Succinyl-CoA:3-ketoacid-coenzyme A transferase is the enzyme that activates ketone bodies for use as fuel. The site considered here is a row of largely hydrophobic strand residues, bordered by loops and charged side chains.

The target sequence, which may represent one domain, is: MIRGSHMDITVLGALQCSQFGDLANWMIPGKLVKGMGGAMDLVSAPGARVIVVMEHVSKGGEPKILSSCDLPLTGKGVISRIITDMAVFDVNTQQGLTLIEVRSDLSVDDIKKATAAPFRVSEHLKPMGQAPLNQ

The starting design, a 69-residue minibinder, is: GPSVIPKEAASPEIISALRRLAKEKGKRLFVGEYKDDPSIVFVFLSTSDEKAYEEKKKYLEENGIKIDQ

Predicted structure:
Amino acid sequence: MIRGSHMDITVLGALQCSQFGDLANWMIPGKLVKGMGGAMDLVSAPGARVIVVMEHVSKGGEPKILSSCDLPLTGKGVISRIITDMAVFDVNTQQGLTLIEVRSDLSVDDIKKATAAPFRVSEHLKPMGQAPLNQ
Amino acid sequence: GPSVIPKEAASPEIISALRRLAKEKGKRLFVGEYKDDPSIVFVFLSTSDEKAYEEKKKYLEENGIKIDQ
């Protein structure tokens, strides 16, 4: 039985993501979950694709997009897209990452330096945030 | 799991990318803060039906989430 045609998109933060869509977010605040009680049902993931949003690099300067996670996994192969303050990646759980958007002031080389995982570059690579801009 | 992110991850670039994604999927983007800990941001993509949107927004606000839209 599948709910795919009516599933919502789940957006989560992460500590680490792997090139194959593994998610390490063991630090989801249990205090917030306990304090919100029934509010958890409002934000529950429906079991659809997960979109990760996070800073590209941690406050300590470490890449958060890795070849493999070295923290305990919250989910294995669940991520379909990673959106950071620098770039957007599509995630294929068998073939890895594809860079599809880059912040307009950054180059692909800047993304390579900040990412500790291999990725392909989309033939249709575009600047982040360009679509809503009027020209 | 909950749709929460640290406030630092709610940058203008990320929010803009989420709004584009929501539009492409026929969804509406909720962005909100938990009143008791504003360092945590809630982000949800949900139905585009206006009545359902307003009901969801009201329910979230009654449960301590300040909606920023």

The binder lays its first strand and first helix against the site. Each mutant is made from the best design so far, called the template, and compared with it. All structures and outcomes are computed predictions, with no laboratory measurement behind them.

The change Y59H leaves predicted affinity about the same. Neither side chain at this position in the binder's second helix keeps a steady contact with the target, so there is little to gain or lose. Tyr59 stays.

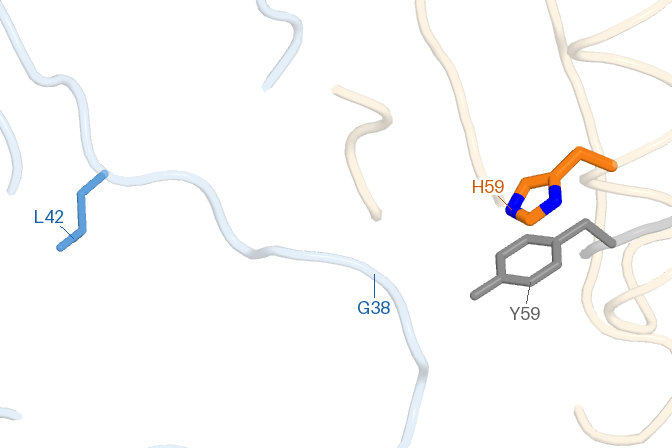
Y59H near target Gly38 and Leu42, with the old side chain in gray, the new one in orange and target residues in blue. Only one of the repeated predictions is pictured each time, with dashes for its possible hydrogen bonds; only those that persist from model to model count as bonds in the text.

With K25Q, predicted affinity increases. Lys25, in the binder's first helix, packs against target Ile9 but brings a positive charge close to target Arg49. Neutral glutamine keeps the packing and probably relieves the repulsion, although binder Arg20 now lies near another positive residue, target Lys126. This mutant becomes the template.

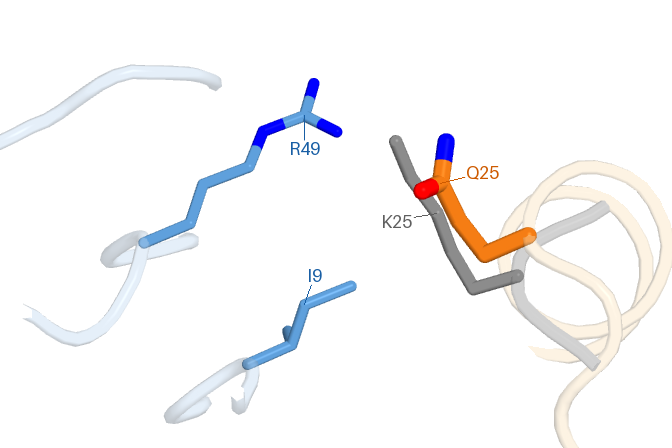
K25Q beside target Ile9 and Arg49.

The L21A mutant scores below the template. Leu21, one helical turn earlier, rests on target Ile51, whereas alanine only grazes Ile51 and Arg81. Binder Leu18 now reaches Ile51 and binder Glu24 pairs with target Arg81, but these gains apparently do not replace the larger side chain. Leucine is retained.

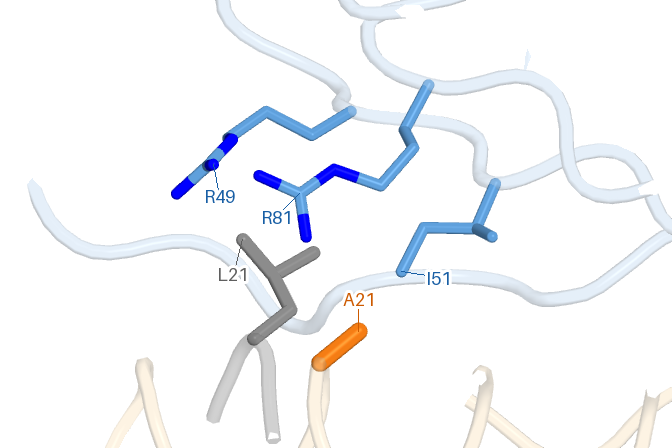
L21A with target Arg49, Ile51 and Arg81.

L18K causes a large decrease in predicted affinity. From the first helix, Leu18 sits against a hydrophobic cluster of target Val11, Val53 and Ile83. With lysine, the binder can no longer be placed reliably, most likely because burying a charge among these side chains is costly. The change is discarded.

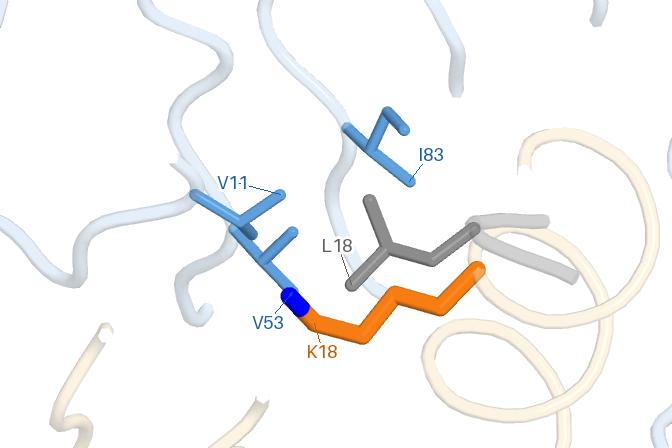
L18K at target Val11, Val53 and Ile83.

I14V also scores far below the template and is discarded. Ile14, on the same helical face, contacts target Val53, Ile83, Thr84 and Asp85. Valine is shorter by just one carbon, yet the mutant has no dependable bound structure from which to read the cause.

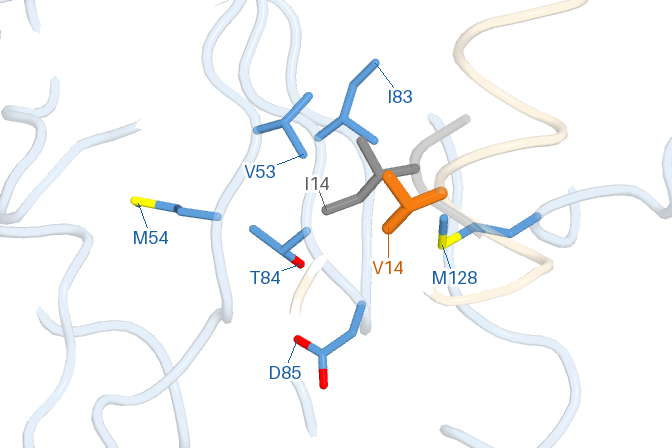
I14V among target Val53, Ile83, Thr84 and Asp85.

Predicted affinity decreases with L45F. Leu45, in the binder's third strand, packs against target Ile9, and phenylalanine reaches target Val11 as well. Meanwhile, binder Val4 and Pro6 lose contact with target Trp26. The rigid ring may fit less comfortably despite touching more of the target, and leucine stays.

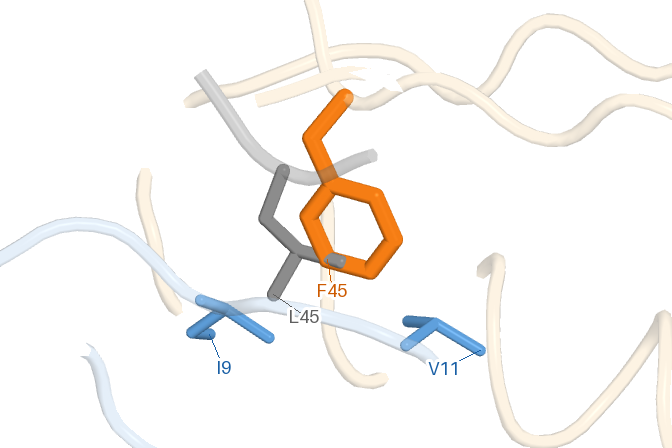
L45F next to target Ile9 and Val11.

The K27S mutant falls below the template too. Lys27, in a binder loop, lies against target Ile9 and hydrogen bonds to the backbone of target Met7. Serine keeps neither contact and is probably too short to span the gap, so lysine is kept.

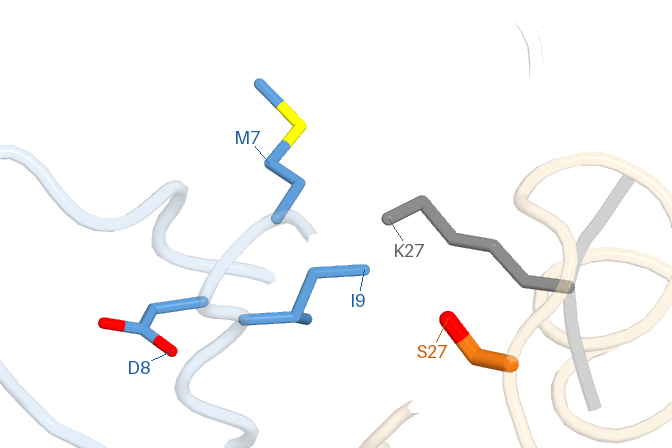
K27S near target Met7, Asp8 and Ile9.

Changing the amino terminus with G1K lowers predicted affinity. Binder Gly1 makes a backbone-to-backbone hydrogen bond with target Ile9, while lysine merely brushes Ile9 and Thr10. The bond from binder Lys27 to target Met7 also disappears. Glycine, which remains in the template, may allow a close backbone approach that a side chain hinders.

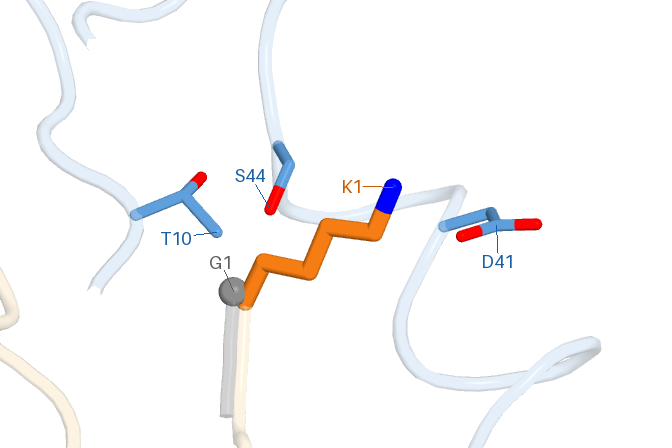
G1K near target Thr10, Asp41 and Ser44, with the old binder superimposed on the new pose.

I14A scores about level with the template and is not adopted. Alanine makes only slight contact with target Val53, Ile83, Thr84 and Met128 in place of isoleucine's packing, while binder Ser11 comes to rest on target Asp85. Since alanine is smaller than valine, lost bulk alone cannot explain I14V. Alanine's greater preference for helices may matter, but the contacts do not settle the question.

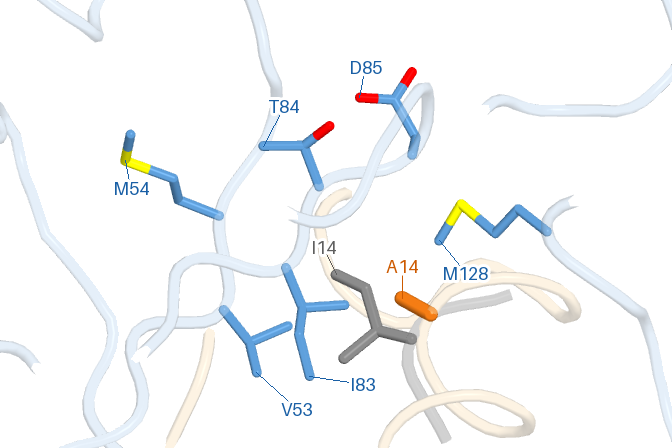
I14A with target Val53, Ile83, Thr84 and Met128.

Y34D makes little difference to predicted affinity. Tyr34, in the binder's second strand, packs against target Leu32, and aspartate has no lasting partner. That contact seems dispensable, or is offset by a new one between binder Leu60 and target Met36. The Trp26 contacts vanish here too, so their loss need not be costly. Tyr34 stays.

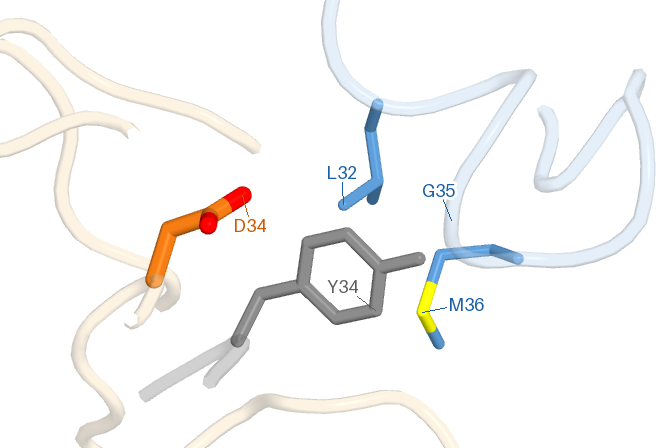
Y34D near target Leu32, Gly35 and Met36.

For P2I, predicted affinity decreases. Pro2, in the binder's opening loop, packs against target Leu42. Isoleucine only skims target Met40 and Asp41, and the binder shifts on the target. Proline's constrained backbone may help position the strand that follows, and it is retained.

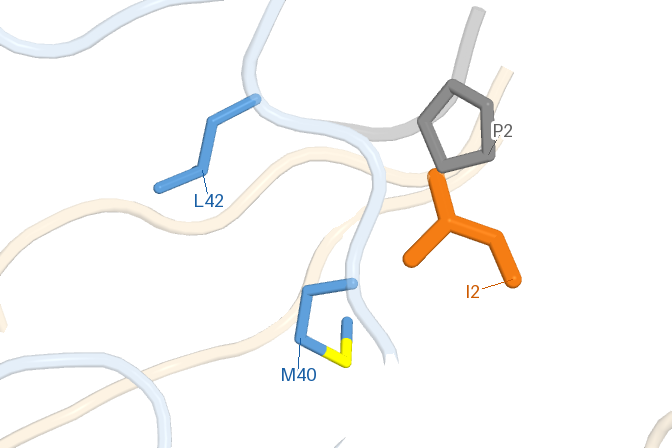
P2I beside target Met40 and Leu42.

The L21Y mutant scores above the template. Where leucine packs only against target Ile51, tyrosine also covers target Ile9 and Arg81 and hydrogen bonds to Arg49. A broad ring with a polar tip suits this boundary between hydrophobic and charged residues. Together with L21A, the result suggests that this position rewards coverage of the surface. The template now carries K25Q and L21Y.

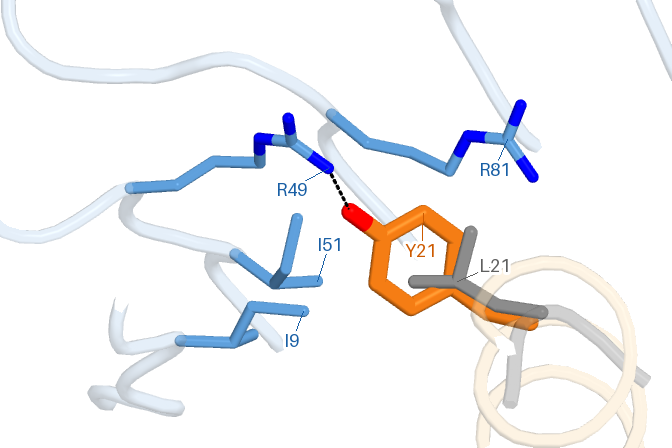
L21Y with target Ile9, Arg49, Ile51 and Arg81.

E13I increases predicted affinity. Glu13, early in the binder's first helix, makes only glancing contact with target Asp85, Arg103, Met128 and Ala131. Isoleucine packs against the first three and Gly129, and binder Gly1 gains backbone hydrogen bonds to target Asp8, Ile9 and Thr10. Glutamate forms no salt bridge with Arg103 here, so a nonpolar group that can lie against methionine and the arginine's hydrocarbon stem is plausibly more useful. The change joins the template.

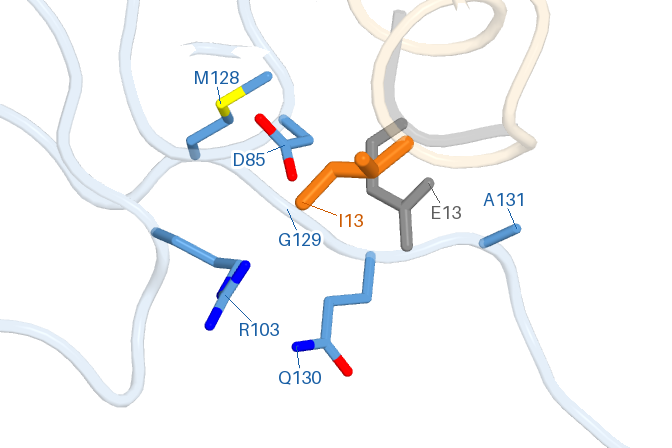
E13I among target Asp85, Arg103, Met128 and Gly129.

Predicted affinity is essentially unchanged by E55W, which is not carried forward. Neither glutamate nor tryptophan at this position in the binder's second helix holds a contact with the target. A large hydrophobic group appears to offer little without a surface to cover.

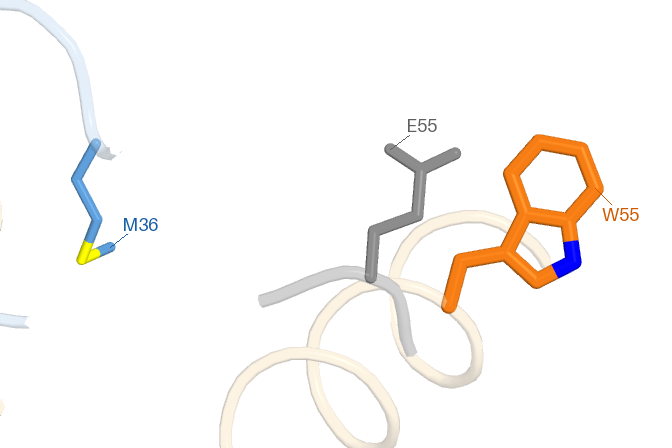
E55W in the vicinity of target Met36.

F42L scores below the template. Phe42, in the binder's third strand, packs against target Leu32, whereas leucine makes only a faint contact with target Met36. The hydrogen bonds from binder Gly1 to target Asp8, Ile9 and Thr10 are lost as well. The ring may both reach the target's loop and support the binder's placement, and it stays.

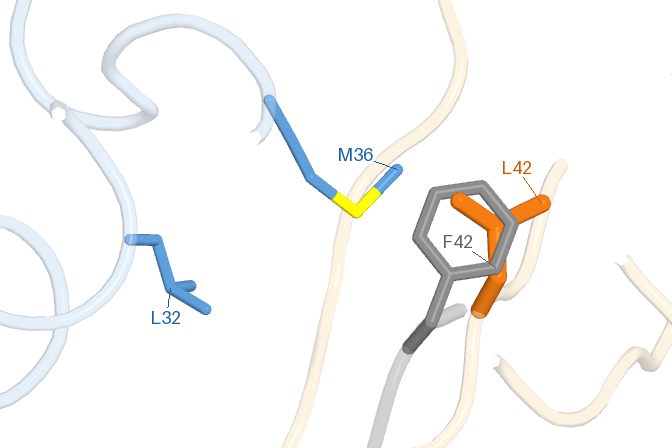
F42L near target Leu32 and Met36.

With I5L, predicted affinity decreases. Ile5, in the binder's first strand, contacts target Val11, Leu12 and Val53, and leucine keeps only the latter two. The side chains are isomers, so the difference probably lies in shape: isoleucine branches nearer the backbone, which also suits a strand. Ile5 is kept.

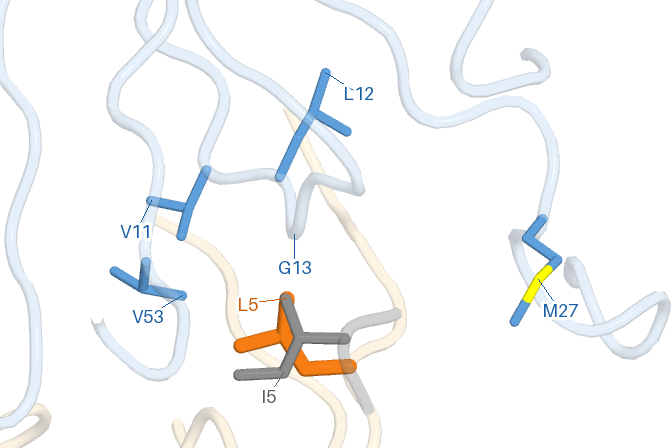
I5L against target Val11, Leu12 and Val53.

The neighboring change P6A has no appreciable effect on predicted affinity. Binder Pro6 only grazes target Gly13, and alanine makes no steady contact, so little interface is at stake. The template is unchanged.

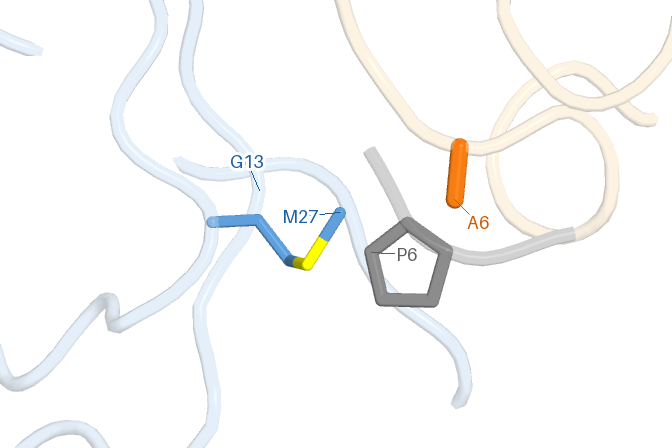
P6A near target Gly13 and Met27.

Q25M scores far below the template and is discarded. By this stage binder Gln25 both packs against target Ile9 and hydrogen bonds to target Arg49. Methionine preserves the packing but loses the bond. The binder shifts, separating its Gly1, Ile5 and Ala17 from target Asp8, Val11 and Ile83, respectively. Taken with the lysine comparison, this suggests that Arg49 is best met by an uncharged hydrogen bond acceptor.

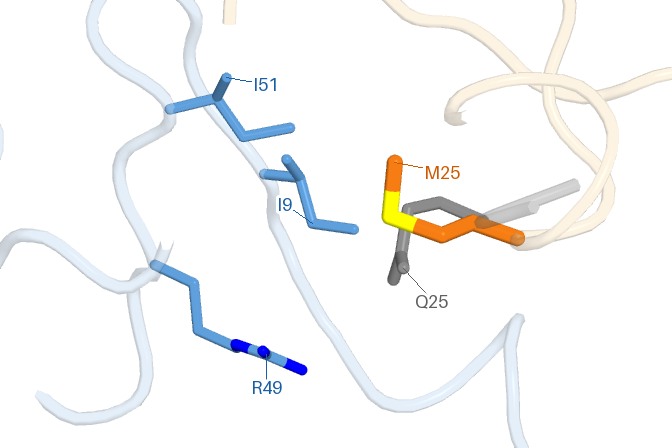
Q25M with target Ile9, Arg49 and Ile51.

The best design combines K25Q, L21Y and E13I. It scores far above the starting design, and its interface is predicted with confidence.

Its sequence is: GPSVIPKEAASPIIISALRRYAKEQGKRLFVGEYKDDPSIVFVFLSTSDEKAYEEKKKYLEENGIKIDQ

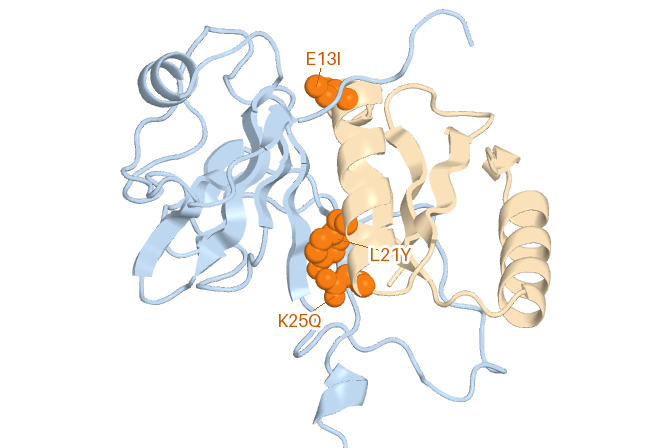
The final complex, with the target in pale blue, the binder in pale orange and the side chains that differ from the start as orange spheres.

For this target, the predictions favor a hydrophobic center with a carefully matched rim. Binder Ile5 and Leu18 cover target Val11 and Val53, with Leu18 also reaching Ile83. Ile14 adds to this packing, although alanine is tolerated there and valine is not. Leu45 and Lys27 cover target Ile9, and Phe42 meets target Leu32. At the amino terminus, glycine followed by proline is preferred, with Gly1 and Ser3 supplying hydrogen bonds to the target's Asp8 to Val11 segment.

At the rim, the predictions favor isoleucine at binder position 13 against target Arg103 and Met128, tyrosine at 21 across target Ile9, Ile51 and Arg81, and glutamine at 25 beside target Arg49. Binder positions 6, 34, 55 and 59 tolerate the changes tried. The features to avoid are a buried charge at 18, a positive or nonpolar side chain at 25, smaller side chains at 21, 27 and 42, an aromatic ring at 45, and leucine in place of isoleucine at 5.